Design review of a three-helix-site minibinder for a tRNA-binding protein

The target was a tRNA-binding protein from Acetobacteraceae, possibly one domain of it, and the binder was an 82-residue helical minibinder. Every structure and every effect described here was computed, with each effect judged from how a structure prediction model saw the interface; nothing was measured.

Target sequence: MEPDSGQPAFSTASDALDIRVGTVTQARLDAGVTQMWIDFGPQFGIRRTATKLSKRYKADQLIGSQVCAVVNPRPQVTSFNQVLALGMPDRSGEVVLIRPDQRVPDGGKLF

Starting design: DWFLEQFRELAKRYTSDSDIAKEAVDIAEAAYRALDSGDDEEFKRAFRKLQERAEELEKNGRKRESALFYLLMALLYTLKIQ

Predicted starting complex, target first:
Amino acid sequence: MEPDSGQPAFSTASDALDIRVGTVTQARLDAGVTQMWIDFGPQFGIRRTATKLSKRYKADQLIGSQVCAVVNPRPQVTSFNQVLALGMPDRSGEVVLIRPDQRVPDGGKLF
Amino acid sequence: DWFLEQFRELAKRYTSDSDIAKEAVDIAEAAYRALDSGDDEEFKRAFRKLQERAEELEKNGRKRESALFYLLMALLYTLKIQ
Repeated sequence: MEPDSGQPAFSTASDALDIRVGTVTQARLDAGVTQMWIDFGPQFGIRRTATKLSKRYKADQLIGSQVCAVVNPRPQVTSFNQVLALGMPDRSGEVVLIRPDQRVPDGGKLF
Repeated sequence: DWFLEQFRELAKRYTSDSDIAKEAVDIAEAAYRALDSGDDEEFKRAFRKLQERAEELEKNGRKRESALFYLLMALLYTLKIQ
């Protein structure tokens, strides 16, 4: 068990990095960019993002799947990106999404 | 700059070793600024350095500090692909 860190309680609630899980409800592939609308549950609602993904991600395969995202980026990286979907390169350098390995509630916090 | 502040905060939460914390933040800042300037070669260098340090720390049983470096990699890469 870790002791209290001395962190101000309020600084972690409002401005701290916030990563959550959401379900893709709409996706559109356009010129090497994948646009996604992601449902983070009733508290956060649907948020949009555009990201560069491997060509393996088809729109119909994305819809219904869950992704992890930074839900509070400041400032927004672009005006379209309300959230930032997490990704990493695979062995061939292709972008892959970071996902929960089993379904979890939408809006669930990673840390 | 908000992301740089988050990198510093994460380093403080993941280690009490000020040398490792400074190293993590310095490399992450280099990668972050490389994204801003469009310097793909510098981004790759800094990203690879984060990975090498994460692997070394893991190999040495310093799992929490290794996780810091992997988390910084994930955040920086996520910024790169926006």

The starting design met the target mainly through helices 1 and 4, with one contribution from helix 3. On helix 1, the binder's Trp2 and Gln6 sat over the target's Asp15 to Leu17 loop, each with a side-chain hydrogen bond to the loop's backbone, while Phe3 rested on Leu84. On helix 4, Tyr77 covered Gly87, Met88, Pro89 and Val95, flanked by Ala74 on Met88, Leu75 on Leu17, Thr78 on Leu84 and Leu86, and Ile81 on Val95. Phe47 of helix 3 touched Pro89, and Leu71 met Phe111.

The first variant carried Q6R/T78H/K80M, and its affinity for the target was predicted to fall sharply, so the starting design stood. Gln6 had lain against Ala16 and Leu17, and Thr78 had hydrogen-bonded to the backbone of Gly87; Lys80 had made only slight contact with Lys52. The model could not place the variant reliably, so its new contacts cannot be read. A longer, charged side chain at position 6 may have suited that snug spot poorly.

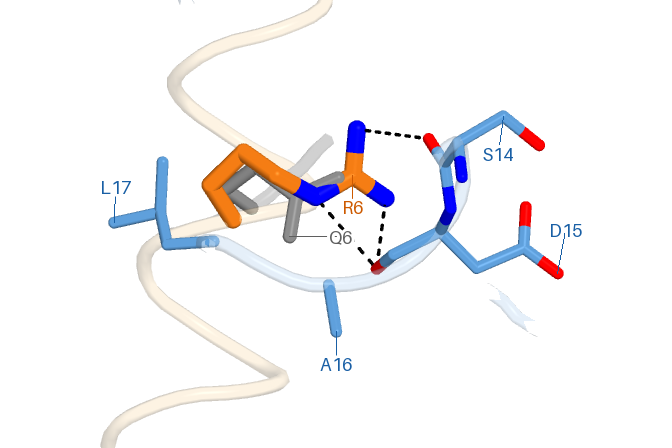
Q6R on the binder near the target's Asp15, Ala16 and Leu17, with the old side chain in gray, the new one in orange and the target's residues in blue. The close-ups each come from a single predicted structure, whose polar contacts are dashed; the discussion ignores those that don't recur across predictions.

With F3V/R13E/Y77F/I81M, the binder was predicted to bind the target less tightly than the starting design, which stayed the reference. Phe77 kept all of Tyr77's contacts, and position 13 had no lasting contact before or after. Val3, however, lost Leu84, probably because it is smaller than Phe. Met81 still met Val95 but lost the backbone-to-backbone hydrogen bond with Lys52. Trp2 also let go of Asn72 and Pro73, and Gln82 lost its hydrogen bond to Asn81.

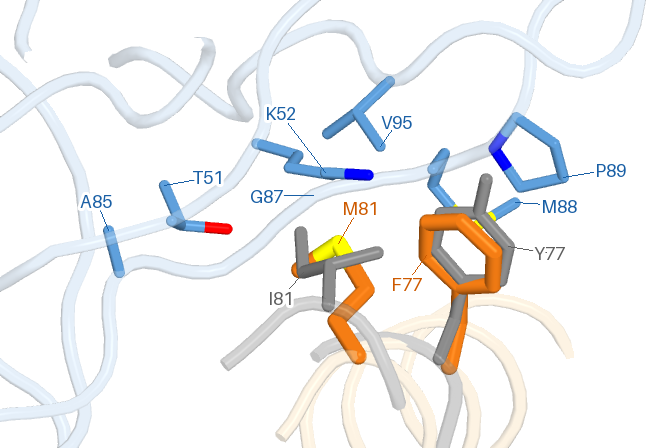
Y77F and I81M on the binder, near the target's Lys52, Met88, Pro89 and Val95.

The predicted verdict on E5R/E9R/Y77F/Q82R was improved binding, and all four mutations were carried forward. Glu5 and Glu9 had no lasting contact with the target; Arg5 and Arg9 each formed a salt bridge with Asp15, a natural match of opposite charges. Phe77 again held the same four target residues as Tyr77. Arg82 gave up Gln82's hydrogen bonds to Thr49 and Asn81, keeping Leu84 and adding Val77. The two arginines are a plausible source of the gain, but the mutations were not separated.

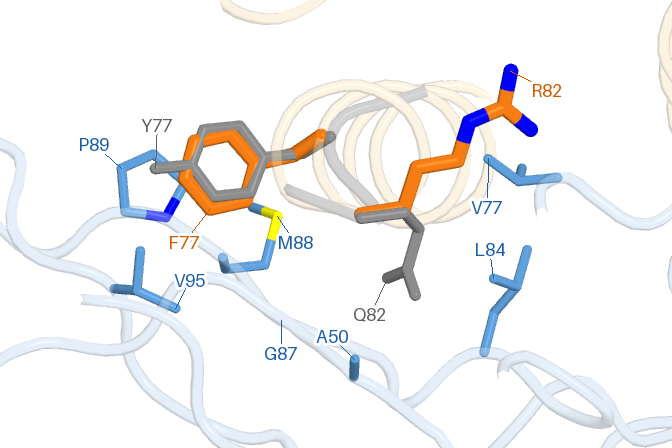
Y77F and Q82R on the binder, near the target's Val77, Leu84, Met88 and Val95.

Were the best design so far to carry Q6S/F47Y/F77Y/I81V, its affinity for the target was predicted to fall, and none of these was kept. Ser6 stayed on Leu17 but lost Ala16 and the hydrogen bonds to the backbone of Asp15 and Leu17, perhaps because its side chain is shorter. Tyr47 had only light contact with Met88 and Pro89. Tyr77 no longer reached Gly87 or Val95, and Val81 kept Val95 without the earlier backbone hydrogen bonds to Thr51 and Lys52. A new hydrogen bond from Tyr14 to the backbone of Phe111 did not make up for this.

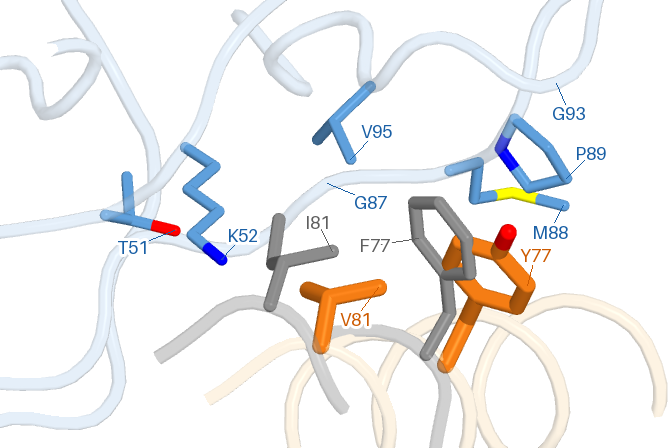
F77Y and I81V on the binder, near the target's Thr51, Met88, Pro89 and Val95.

With Q6R/A74Y/L75V/F77N, the binder was predicted to bind the target far less tightly, and the best design so far was unchanged. The positions touched had covered Ala16 and Leu17 (Gln6), Met88 (Ala74), Leu17 (Leu75) and the Gly87 to Pro89 stretch with Val95 (Phe77). No trustworthy placement emerged for the variant. Polar Asn77 probably suited that largely nonpolar patch less well than Phe, though four mutations came together.

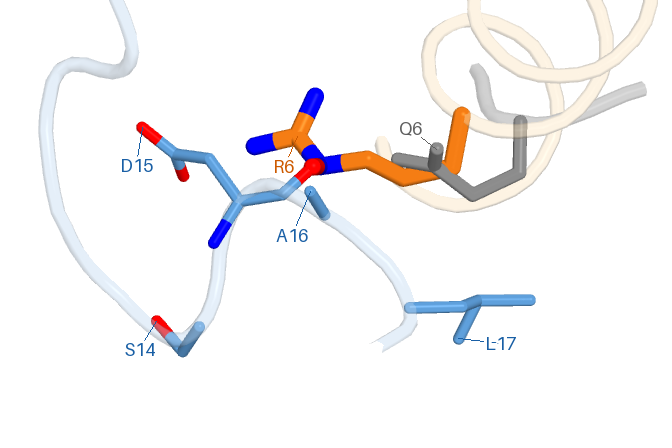
Q6R on the binder beside the target's Asp15, Ala16 and Leu17, here in the design carrying Arg5 and Arg9.

The predicted verdict on Q6F/L75A/R82W was strongly reduced binding, and the variant was set aside. Again the binder could not be placed with confidence. Before the change, Gln6 held the backbone of Asp15 and Leu17, Leu75 rested on Leu17, and Arg82 lay along Val77 and Leu84. Phe6 has no side-chain group to replace those hydrogen bonds, which may have contributed.

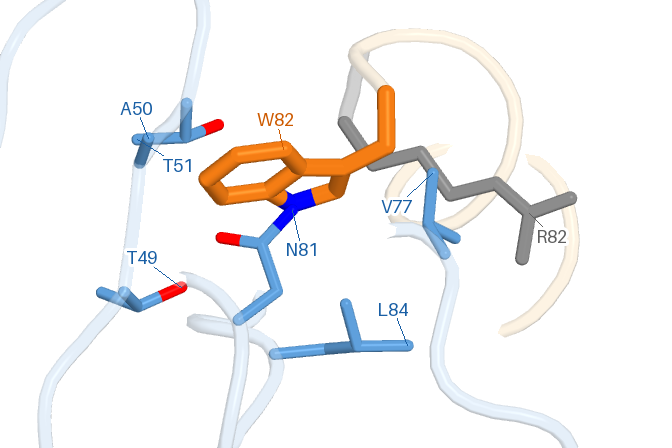
R82W, laid onto the earlier design's pose, near the target's Val77, Asn81 and Leu84.

Should the binder carry F3W/L75I, its affinity for the target was predicted to hold steady, so the best design so far remained in place. Phe3 had by then only grazed Arg74 and Leu84. Trp3 reached Leu17, Val70, Pro73 and Leu84 and hydrogen-bonded to the backbone of Arg74. Ile75, by contrast, made weaker contact with Leu17 than Leu75 had. The gain and the loss may have offset each other, but the contacts do not settle it.

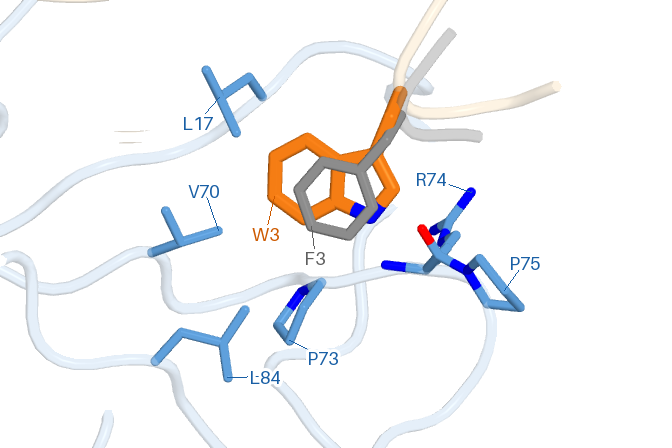
F3W on the binder, near the target's Leu17, Val70, Arg74 and Leu84.

With F3I/L71Q/R82K, the binder was predicted to bind the target far less tightly, and nothing was carried forward. Leu71 had no lasting contact in the best design so far, while Gln71 hydrogen-bonded to Thr51 and to the backbone of Lys52. Ile3 and Lys82 held nothing steadily. The binder also sat differently on the target, so the new hydrogen bonds belong to another arrangement and are not a simple addition to the old one.

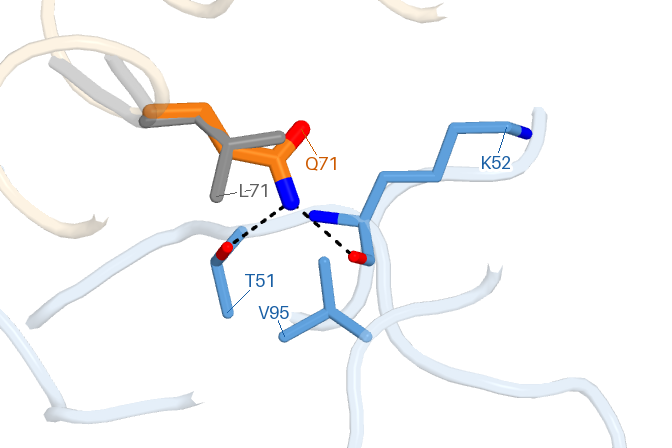
L71Q on the binder, with the old binder laid onto the new pose, near the target's Thr51, Lys52 and Val95.

The predicted verdict on F3W/Q6N/M73A was improved binding, and all three mutations joined the best design so far. Trp3 covered Leu17, Val70 and Leu84 and hydrogen-bonded to the backbone of Arg74. Asn6 kept every contact of Gln6, including both backbone hydrogen bonds. Ala73 touched Met88 only lightly where Met73 had rested on it, while Phe47 now reached Met88. Ile81 lost its backbone hydrogen bond with Lys52. Broad aromatic Trp3 may have helped, but no variant isolated it.

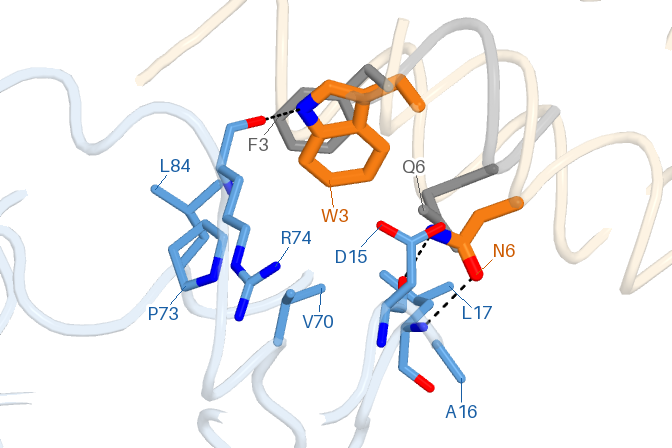
F3W and Q6N on the binder, near the target's Asp15, Leu17, Val70 and Arg74.

Should the binder carry L10I/A74L, its affinity for the target was predicted to stay about the same, and neither mutation was adopted. Ile10 lost Leu10's contact with Phe111. Leu74, larger than Ala, added Leu86 and Ile98 to the contact with Met88. Ile81 regained its backbone hydrogen bond with Lys52, and Arg9 rested less closely on Asp15. Gains and losses seem to have roughly balanced.

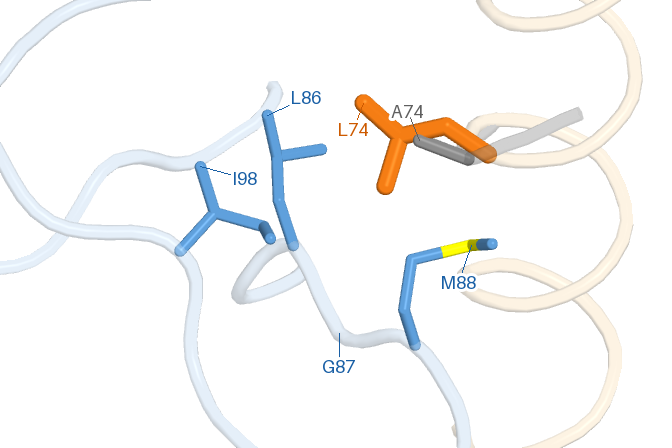
A74L on the binder, near the target's Leu86, Met88 and Ile98.

With R5A/L10Y/A74N, the binder was predicted to bind the target less tightly, and the best design so far was kept. Uncharged Ala5 could not maintain the salt bridge with Asp15, and Arg9 lost its own as well. Tyr10 left Phe111 for slight contact with Leu17 and Ile19. Asn74 gained a hydrogen bond to the backbone of Gly87 but gave up Met88, which Phe47 also released.

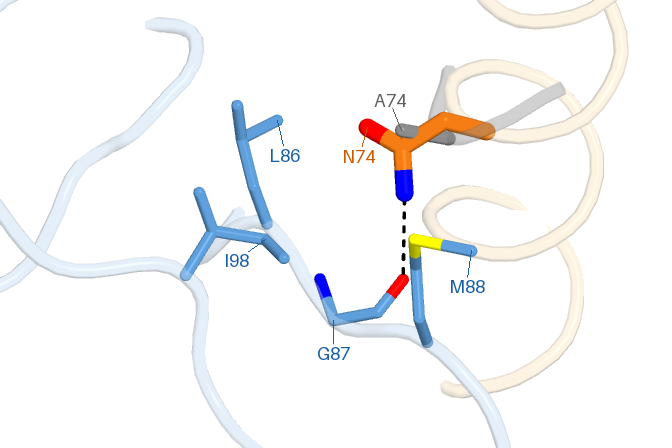
A74N on the binder, near the target's Gly87, Met88 and Ile98.

The predicted verdict on R5F/L79K was reduced binding, so Arg5 and Leu79 stayed. Phe5 had no lasting contact where Arg5 had paired with Asp15, consistent with the need for a positive charge there. Leu79 had only brushed Leu84, and Lys79 did not hold even that. Trp3 also lost Leu17 and Val70, and Arg9 lay less closely on Asp15.

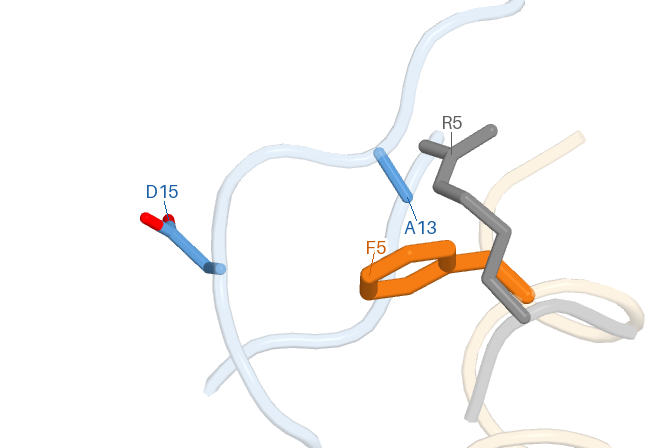
R5F on the binder, near the target's Ala13 and Asp15.

Were the binder to carry L10F/Y14L/I81L, its affinity for the target was predicted to hold steady, and the best design so far did not change. Phe10 kept Phe111 and added Leu17; Leu14 settled on Phe111, which Tyr14 had scarcely met; Leu81 kept Val95. Against that, Trp3 lost Val70 and Arg9 lost some contact with Asp15. All three replacements stayed hydrophobic, which may be why little changed.

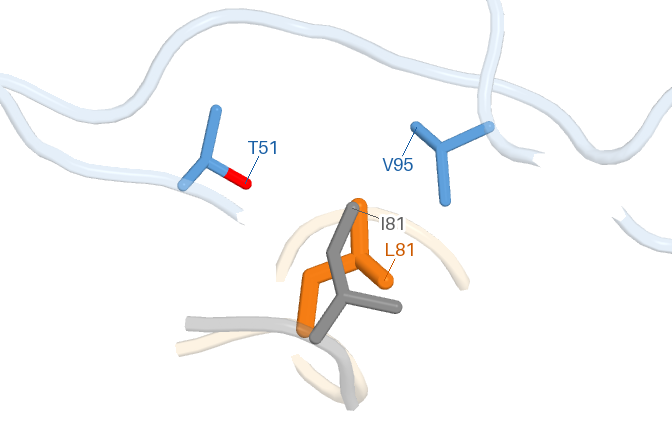
I81L on the binder, near the target's Thr51 and Val95.

With W3V/N6E/F77L/I81W, the binder was predicted to bind the target far less tightly, and no mutation was kept. Trp3 had spanned Leu17, Val70 and Leu84, Asn6 had held the Asp15 to Leu17 loop, and Phe77 and Ile81 had both met Val95. The variant had no dependable placement to compare. Glu6 would put a negative charge near the target's Asp15, a likely handicap, though not one that can be separated from the rest.

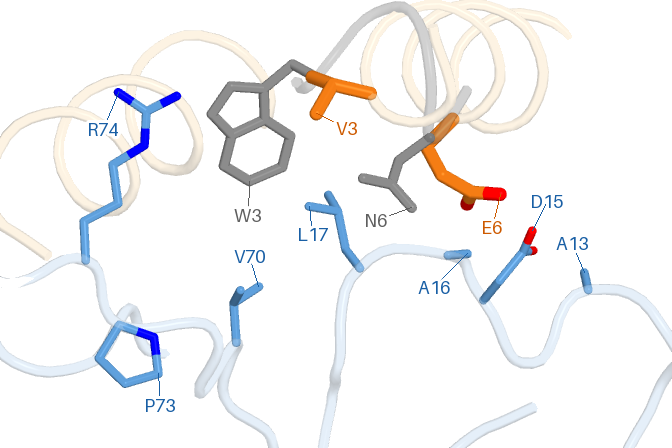
W3V and N6E on the binder, near the target's Asp15, Leu17, Val70 and Arg74.

The predicted verdict on R13K/L75N was strongly reduced binding, and both original residues were retained. Lys13 kept only a trace of Arg13's contact with Phe111. Asn75 brushed Leu17, Ile19, Val70 and Leu86 rather than resting firmly on Leu17, as might be expected of a polar side chain among nonpolar ones. The binder shifted on the target, and Leu10 and Leu71 both lost Phe111.

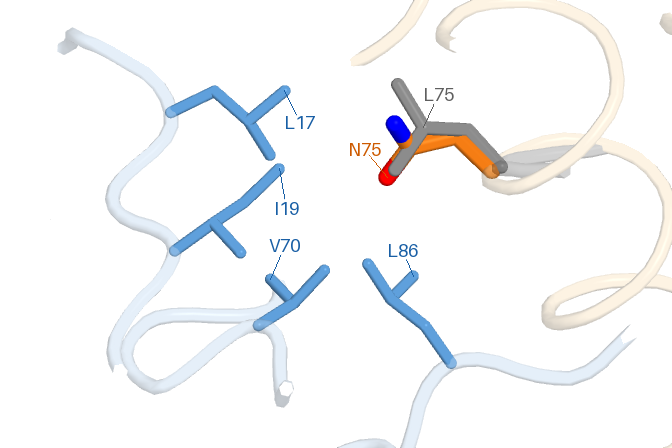
L75N on the binder, near the target's Leu17, Ile19, Val70 and Leu86.

Should the binder carry Q51L/R82Q, its affinity for the target was predicted to rise, and both mutations were carried forward. Leu51 touched Met88 as slightly as Gln51 had. Gln82, the residue of the starting design, kept Leu84, gave up Val77 and hydrogen-bonded to Asn81. That exchange is modest, and the contacts do not fully explain the improvement.

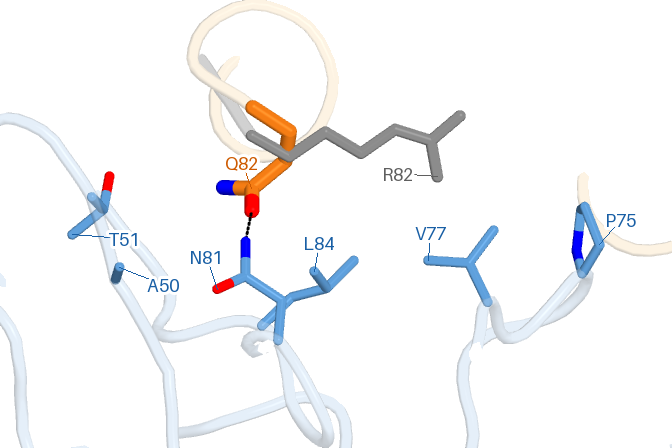
R82Q on the binder, near the target's Val77, Asn81 and Leu84.

With R9V/A74Y, the binder was predicted to bind the target far less tightly, and the best design so far stood. Val9 lost everything Arg9 had offered: the salt bridge with Asp15, the hydrogen bond to its backbone and the contact with Ala16. A side chain without charge cannot replace that pairing. Tyr74 kept Met88 and added Ile98, and Leu51 moved onto Met88, yet these gains did not compensate.

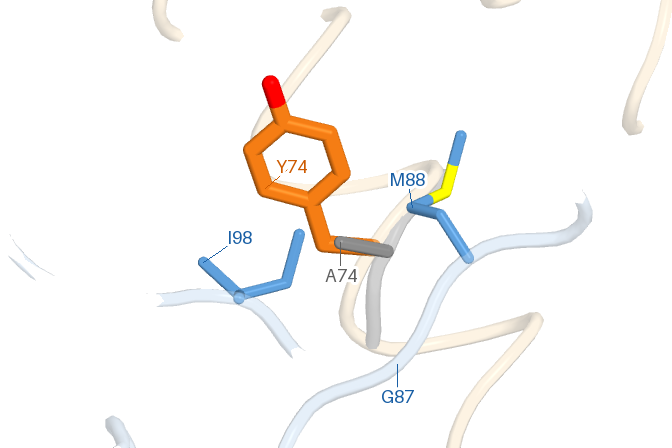
A74Y on the binder, near the target's Gly87, Met88 and Ile98.

The overall best was therefore the variant that took on Q51L/R82Q. Relative to the starting design it carried F3W/E5R/Q6N/E9R/Q51L/M73A/Y77F, and its predicted binding was far better.

Final design: DWWLRNFRRLAKRYTSDSDIAKEAVDIAEAAYRALDSGDDEEFKRAFRKLLERAEELEKNGRKRESALFYLLAALLFTLKIQ

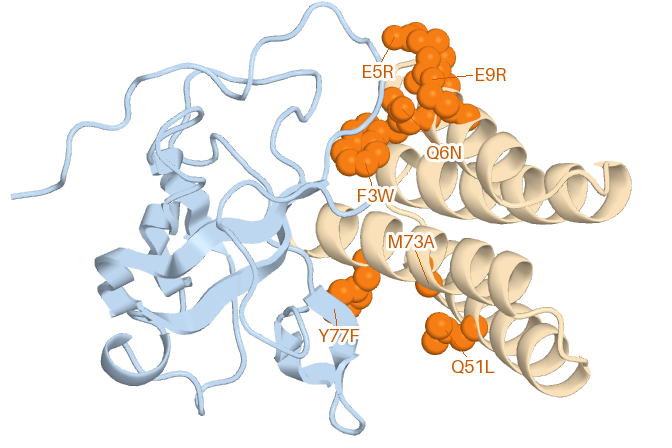
The whole final complex, with the target in pale blue, the binder in pale orange and the side chains that differ from the start as orange spheres.

The predictions favor a binder that treats this target as an acidic loop beside a nonpolar surface. At the loop, they favor Arg at positions 5 and 9 to pair with the target's Asp15; every variant that removed either one was predicted to do worse, though always alongside other mutations. Position 6 favored Gln or Asn, which held the loop's backbone, while Arg, Phe, Ser and Glu appeared only in losing combinations. Trp2, never varied, anchored the same region.

Over the nonpolar surface, position 3 favored a broad aromatic, with Trp making more contacts than Phe, and Val or Ile appearing only in variants predicted to be weaker. Position 77 favored Phe over Gly87 to Pro89 and Val95; Tyr could make the same contacts, and Asn and Leu fared badly in company. Leu suited position 75: Ile was tolerated, whereas Val, Ala and Asn came with large predicted losses. Position 81 favored Ile or Leu against Val95. Ala74 remained a sound choice; Leu was neutral, and Tyr accompanied large losses twice. Near Phe111, position 10 accepted Leu, Ile or Phe, and Arg13 looked safer than Lys.

What to avoid, on this evidence, is losing positive charge opposite Asp15, placing bulk or negative charge at position 6, and putting polar side chains at 75 or 77. Position 82 remains open, since both Arg and Gln arrived in improved combinations. Most of these lessons rest on mutations made together, so single changes would be the most informative next test.